# Fitting a nanobody to NGK_2254

The target is NGK_2254, a UPF0102 protein from Neisseria gonorrhoeae.

Target sequence: MRLNHKQGTAGEDAALAFLQSQGCTLLARNWHCAYGEIDLIVKNGGMILFVEVKYRKNQRFGGAAYSISPSKLLKLQRSVEYYLQQNRLTNVPCRLDAVLIEGNRPPEWIKNITG

Starting nanobody: QVQLQESGGGLVQAGGSLRLSCAASGSTNSIGTMGWYRQAPGKEREFVAAINLIGRANYADSVKGRFTISRDNAKNTVYLQMNSLKPEDTAVYYCAVKLFLGPDFSYWGQGTQVTVSS

In silico complex, binder last:
């Protein structure tokens, strides 16, 4: 399920700009397939990063560390496998990350959300 | 940590069938590709079959058309249906798991003996 389109686009713009400021280049945005959707796919050096952009309201009602449900994680993992297969990307270092967008605060980059 | 438990090995006559199962437990969110290797006495361990998260399977030439690998992602279980067995298929069969986006198979079962009599 996508977030509100307007809010999601602004947050994804912020996440992409942040990642680009860290040396990443964009490979794909809002990439989808039969198994799900990947918010951002970027290259960082020789590594491909598959990035989930997550929006967080203030911490008044929940706060807490990033988490992802097992079913959502499986959909992401299958989508990543499909992307790699479709693009014939074997033996390329890859990682699944998240970027948290919370109001006007700097984006928070969470590396390796699979484990 | 991922722990692997195999079942389904045994003695069978040539031409027969066996179905191997391997259930994974522990940090199962980290599992990517699941597969099977085998080792006959005096030989090196060799690849048999593997299957990724979206169901794409690969087979060694020696078993293609006779063996079928499948998986149940909800149960974190991989299966190897072995048909038209030959004495040359006699080996210890090892379940193996590659971590998601990992480079190599890093977790292995204890192995189960398959013996095909002529």
């Amino acid at each position: 399920m996508r977030l509100n389109h307007k809010q999601g686009t602004a947050g994804e713009d912020a996440a992409l700009a942040f990642l680009q400021s860290q040396g990443c280049t964009l490979l794909a945005r809002n990439w989808h397939c039969a198994y799900g959707e990947i918010d951002l796919i970027v290259k960082n050096g020789g590594m491909i990063l598959f990035v989930e952009v997550k929006y967080r309201k203030n911490q008044r009602f929940g706060g807490a560390a990033y988490s992802i449900s097992p079913s959502k994680l499986l959909k992401l993992q299958r989508s990543v496998e499909y992307y790699l297969q479709q693009n014939r990307l074997t033996n390329v270092p890859c990682r699944l990350d998240a970027v948290l967008i919370e109001g006007n605060r700097p984006p928070e980059w969470i590396k390796n959300i699979t484990g | 940590q991922v722990q692997l438990q195999e079942s389904g090995g045994g003695l069978v006559q040539a031409g027969g069938s066996l179905r191997l199962s391997c259930a994974a437990s522990g940090s199962t969110n980290s599992i990517g590709t699941m597969g099977w290797y085998r080792q006959a006495p005096g030989k090196e361990r060799e690849f048999v079959a593997a299957i990724n998260l979206i169901g794409r399977a690969n087979y060694a030439d020696s078993v293609k058309g006779r063996f079928t690998i499948s998986r149940d992602n909800a149960k974190n279980t991989v299966y190897l249906q072995m048909n038209s067995l030959k004495p040359e298929d006699t080996a210890v069969y090892y379940c193996a798991v590659k971590l998601f986006l990992g480079p190599d198979f890093s977790y292995w079962g204890q192995g189960t003996q398959v013996t095909v009599s002529s």

The site centers on the target's helical stretch from L73 to Q85, along with strand residues C94 to L96 and loop residues including Y35 and T114. Numbering runs sequentially along each chain, without an antibody scheme, and replacements are always in the binder. All structures and binding outcomes here are computed rather than measured.

## CDR3 and the helix face

The binder's F100, in CDR3, rests against target Q77, V80 and T114. If we swap F to W at position 100, does the predicted hold change? Yes, it loosens greatly. No reliable pose emerges, perhaps because tryptophan is too bulky here.

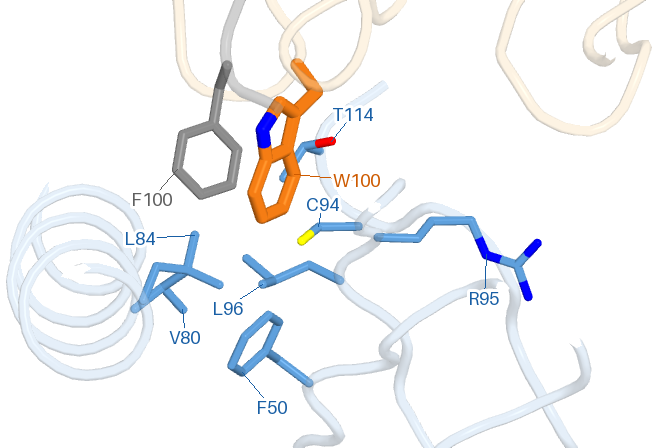
F to W at position 100 near target V80, L96 and T114, with the old side chain gray, the new one orange and target residues blue. These views use one predicted model apiece and draw its polar contacts as dashes; the text follows the consensus of the predictions, so the two can differ.

In CDR2, R56 lies against target Q85. Is the binder improved by R to L at position 56? It appears so in the model, and this becomes the best design so far. Leucine keeps that contact, plausibly covering the glutamine's carbons with a less flexible, uncharged side chain.

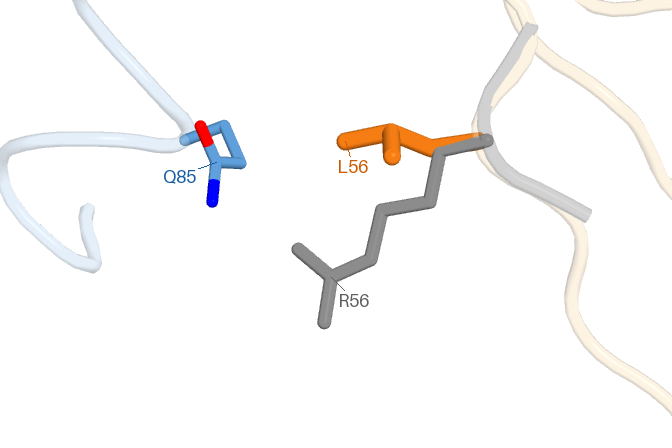
R to L at position 56, beside target Q85.

Binder L56 meets target Q85, while F100 now also reaches E81 and L96. Do L to R at position 56 and F to Y at position 100 bring stronger binding? No, predicted binding weakens sharply, with no dependable pose. Besides undoing the last gain, the pair may push a hydroxyl into nonpolar surroundings.

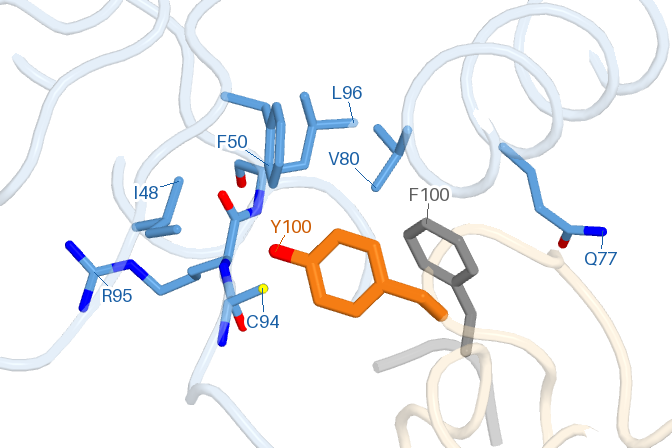
F to Y at position 100, near target Q77, V80 and L96.

Binder A57 has no lasting contact, unlike F100. Built with A to T at position 57 and F to W at position 100, would a variant beat the best design so far? Probably not; it is expected to fall far short. T57 stays clear, while W100 keeps the ring's contacts and hydrogen-bonds to target E81, so contacts leave the loss unexplained.

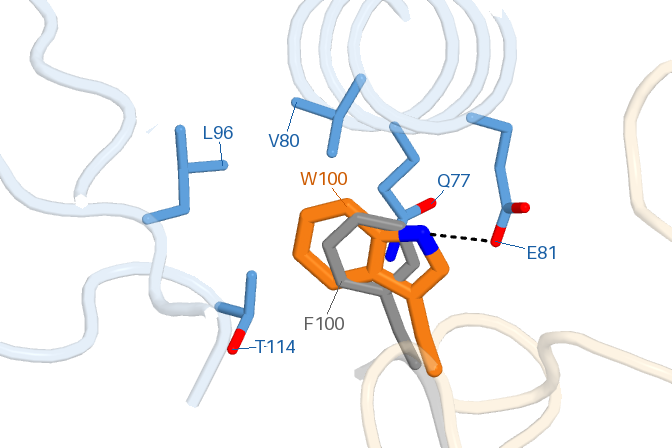
F to W at position 100, among target V80, E81 and L96.

Binder D104 also sits clear of the target. If we pair D to K at position 104 with F to W at position 100, does the hold change? Yes, it is predicted to weaken. K104 finds no partner and W100 again bonds to target E81, but binder L101 loses target R95, suggesting a disturbed loop.

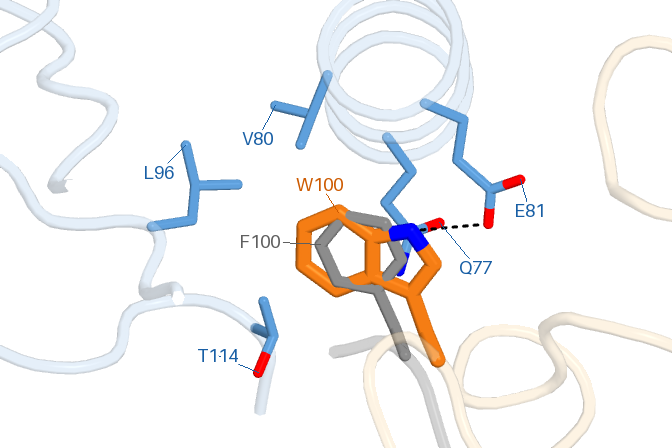
F to W at position 100, with target Q77, E81 and T114.

In CDR1, N29 touches target L73 and makes a backbone hydrogen bond to Q77. Do N to S at position 29 and F to W at position 100 improve the binder? It appears not; modelled binding worsens. S29 keeps only the hydrogen bond, and binder L101 again loses target R95. Tryptophan's returning bond to E81 seems a poor trade for phenylalanine's fit.

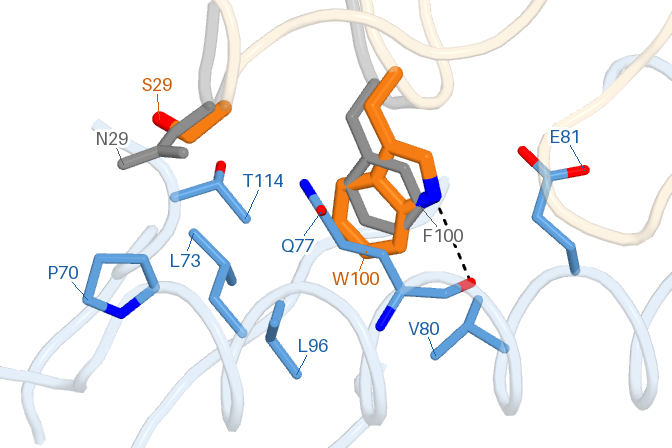
N to S at position 29 and F to W at position 100, near target L73, Q77 and E81.

## The helix and the neighboring strand

Binder L53 leans on target Q77 and E81, and L101 on C94 and R95. Do L to E at position 53 and L to M at position 101 strengthen binding? No, predicted binding drops steeply, and the pose is uncertain. Glutamate may be repelled by E81, though methionine could contribute.

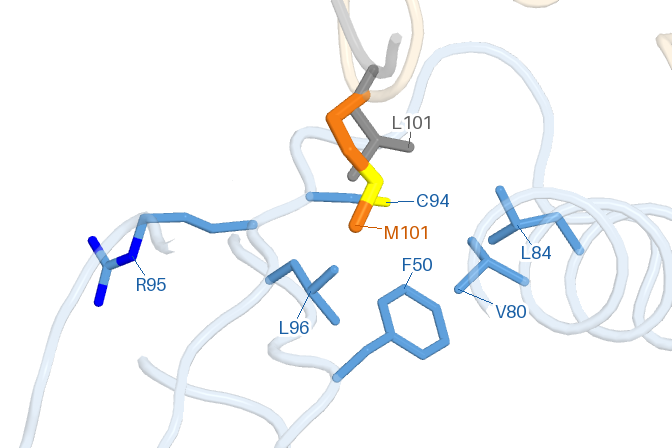
L to M at position 101, near target C94, R95 and L96.

Binder N29 still meets target L73 and Q77, while G55 makes no regular contact. Would N to S at position 29 with G to D at position 55 beat the best design so far? Most likely, yes, by prediction, and both carry forward. S29 gives up L73 but keeps its backbone bond, and D55 forms a salt bridge with target R78. That charge pairing may help, though neither replacement is tested alone.

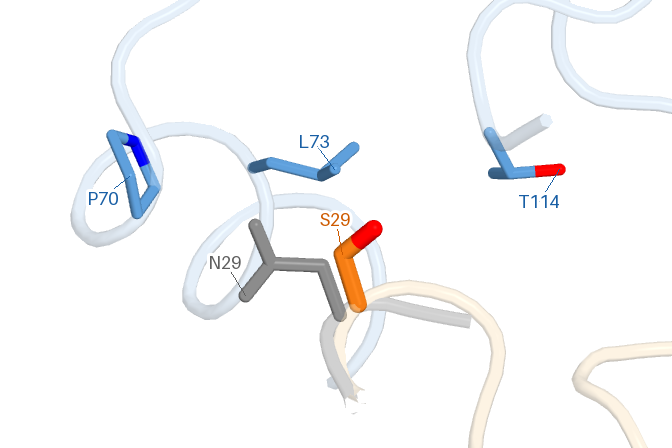
N to S at position 29, near target P70, L73 and T114.

Binder L101 sits against target C94 and R95. If we swap L to F at position 101, is the hold any different? Yes, the modelled hold slackens. The ring adds target F50, V80 and L96, yet binder F100 loses T114. The extra bulk may shift the neighboring ring.

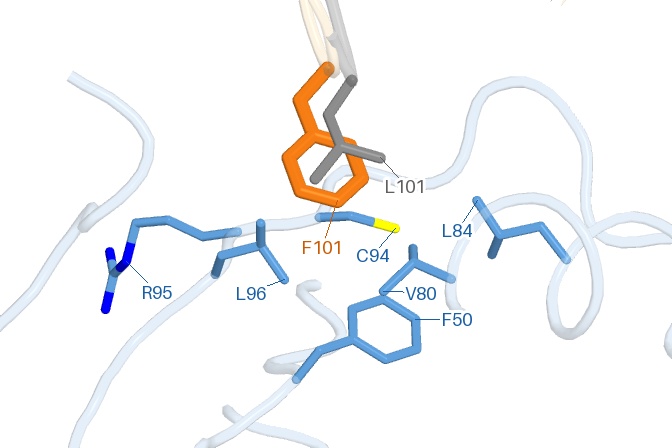
L to F at position 101, among target F50, V80, C94 and R95.

Binder L53 now touches target Q77 and makes a backbone hydrogen bond to R78, which D55 also engages. Is the binder improved by L to F at position 53 and D to T at position 55? It appears not; predicted binding is far worse, without a trustworthy pose. Crowding, loss of the charge, or both could be responsible.

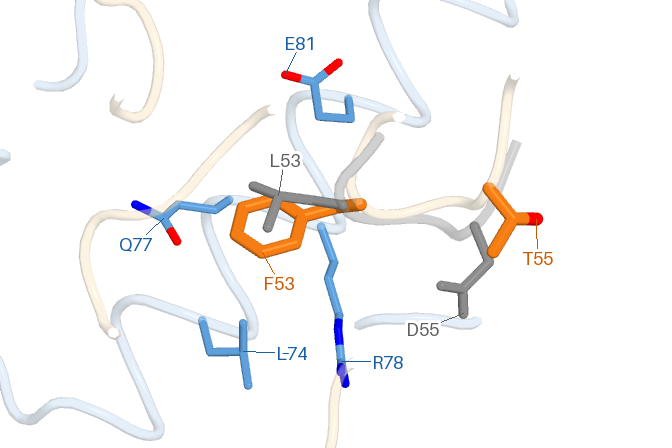
L to F at position 53 and D to T at position 55, near target Q77 and R78.

Binder L56 covers target Q85, and L101 covers C94 and R95. Do L to R at position 56 and L to Q at position 101 bring stronger binding? No, computed binding weakens. R56 adds a hydrogen bond to Q85, but Q101 retains only C94, and binder F100 loses T114. Both spots seem to prefer leucine's nonpolar surface.

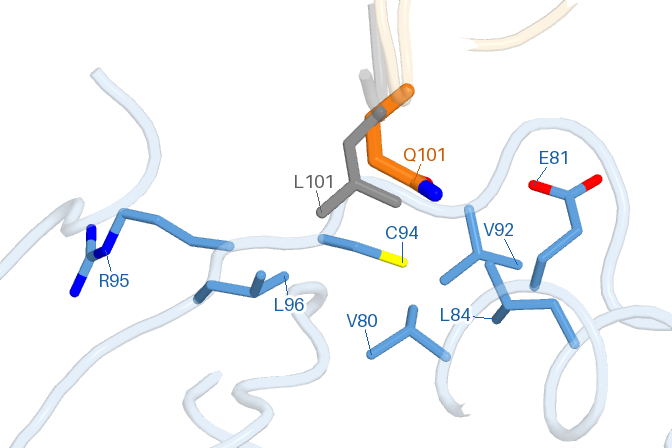
L to Q at position 101, near target C94 and R95.

## Around the target's Q77, R78 and E81

Binder N52 hydrogen-bonds to target E81, beside L53 on Q77 and R78. Would N to G at position 52 with L to V at position 53 outdo the best design so far? Probably not; the prediction falls far short. G52 only grazes E81, V53 touches all three, and D55's salt bridge disappears. New backbone bonds to Q77 and E81 suggest that the loops settle differently, without compensating.

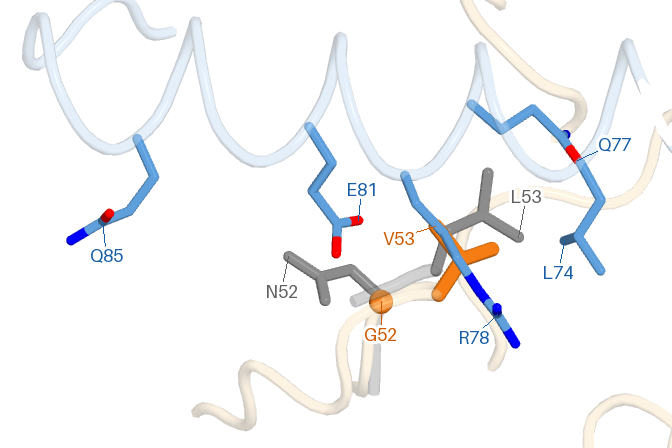
N to G at position 52 and L to V at position 53, near target Q77, R78 and E81.

Binder S29 makes a backbone bond to target Q77, which L53 also touches. If we swap S to R at position 29 and L to D at position 53, does the hold change? Yes, it is expected to weaken greatly, and no convincing pose appears. Aspartate may sit badly near target E81, but the two effects cannot be separated.

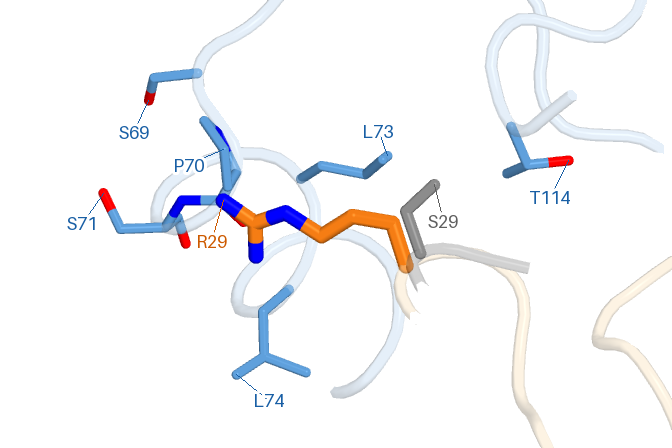
S to R at position 29, laid onto the earlier design's pose near target P70, L73 and T114.

Binder I54 nestles among target Y35, R78, E81 and Y82. Is the binder improved by I to G at position 54? It appears not; modelled binding worsens greatly. Glycine makes just a backbone bond to Y35, and binder N52 loses its bond to E81 as L53 gains one. Isoleucine probably fills a hollow that glycine leaves empty.

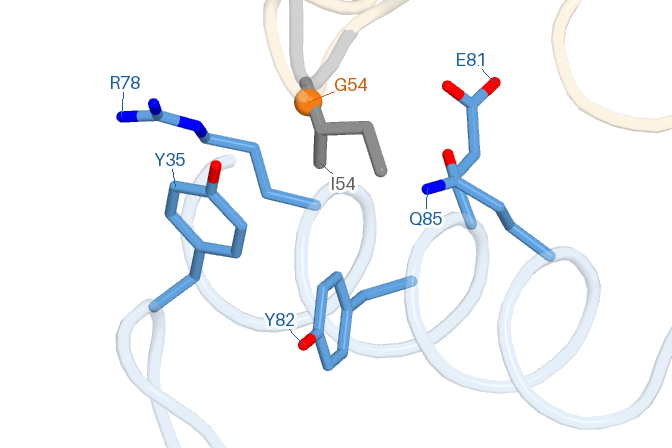
I to G at position 54, among target Y35, R78, E81 and Y82.

Binder L56 touches target Q85, and F100 spans Q77, V80, L96 and T114. Do L to N at position 56 and F to M at position 100 strengthen binding? No, predicted binding falls sharply. N56 trades packing for a hydrogen bond, and M100 reaches only Q77 and V80. Reduced nonpolar coverage is a likely cause.

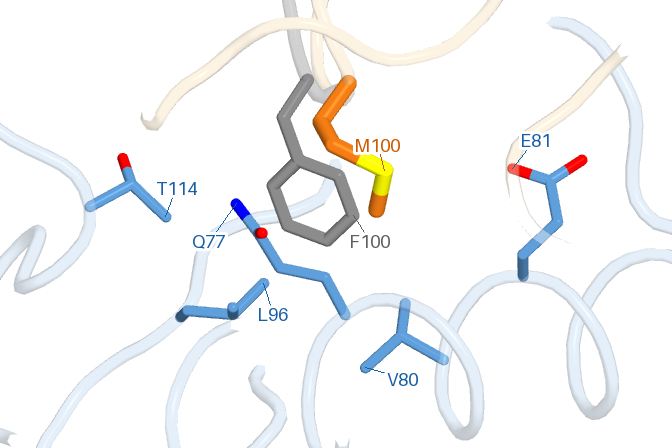
F to M at position 100, near target Q77, V80, L96 and T114.

Binder D55 pairs with target R78. Would D to E at position 55 beat the best design so far? Probably not; they are predicted to be about even, and aspartate stays. Glutamate only brushes R78, and target E81 trades contact with binder N52 for L53. Neither the salt bridge nor N52's bond therefore seems essential.

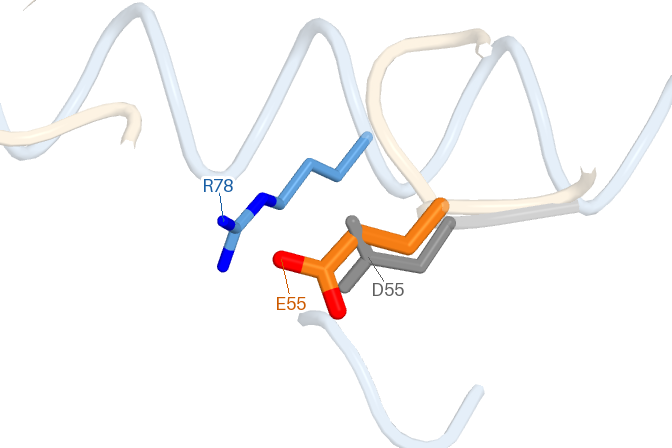
D to E at position 55, beside target R78.

Binder L53 and F100 both lean on target Q77. If we swap L to V at position 53 and F to Y at position 100, is the hold different? Yes, the computed hold is much weaker, with no settled pose. A shorter side chain and an added hydroxyl may each spoil the fit.

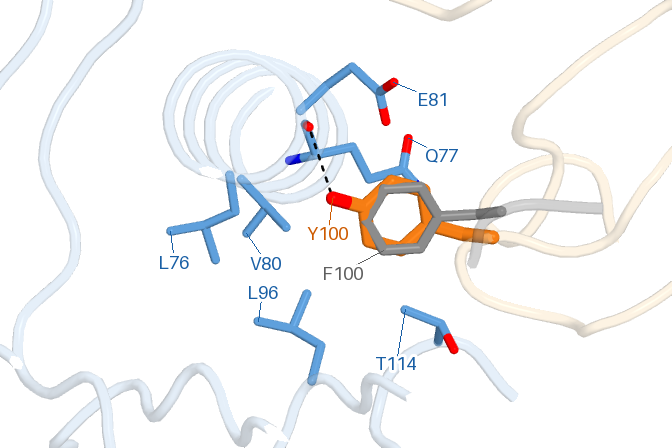
F to Y at position 100, near target Q77, V80 and L96.

Binder S29 has its backbone bond to target Q77, while L99 has no persistent contact. Is the binder improved by S to R at position 29 and L to P at position 99? It appears so in the model, and both are kept. R29 retains that bond, touches target L73 and hydrogen-bonds to the backbone of I113. P99 stays clear but may stiffen CDR3, so the credit is unresolved.

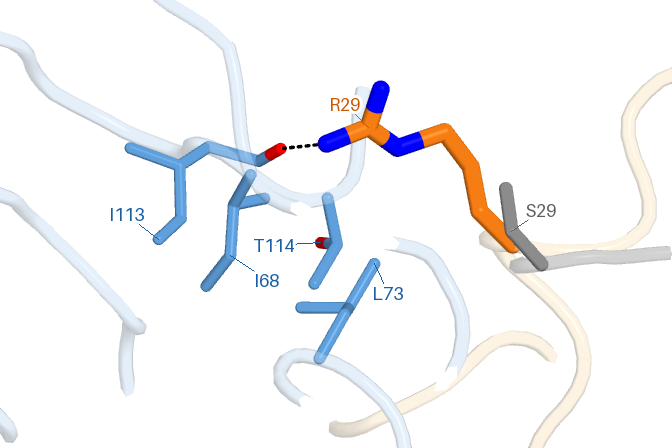
S to R at position 29, near target I68, L73, I113 and T114.

## What the target wants

This last variant is the best overall. It carries R29, D55, L56 and P99, has a confidently modelled interface, and is predicted to bind far better than the start.

Final nanobody: QVQLQESGGGLVQAGGSLRLSCAASGSTRSIGTMGWYRQAPGKEREFVAAINLIDLANYADSVKGRFTISRDNAKNTVYLQMNSLKPEDTAVYYCAVKPFLGPDFSYWGQGTQVTVSS

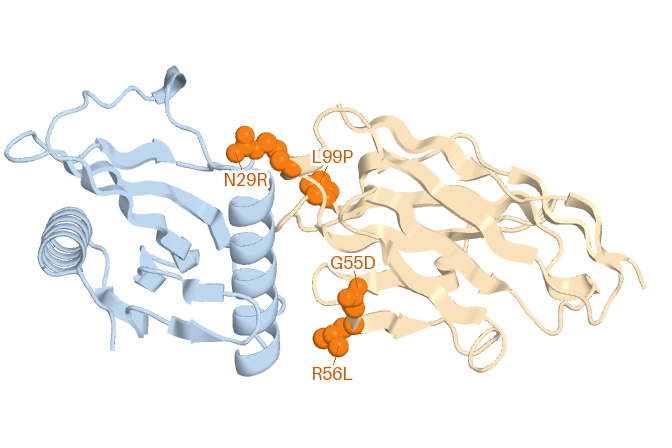
The final complex, with the target pale blue, the binder pale orange and side chains that differ from the start as orange spheres.

The predictions favor a nonpolar core on the binder: I54 between target Y35 and Y82, F100 over V80 and L96, L101 against C94 and R95, and L56 on Q85. They also support keeping L53 against Q77, although it is only ever replaced alongside another residue. At the edges, they favor an acidic residue at binder position 55 near target R78, and R29 reaching the backbone of I113 in company with P99.

They argue against larger rings at binder positions 100 and 101, glycine at 54 and, less certainly, acids at 53. Here, an extra hydrogen bond does not appear to make up for disturbed packing.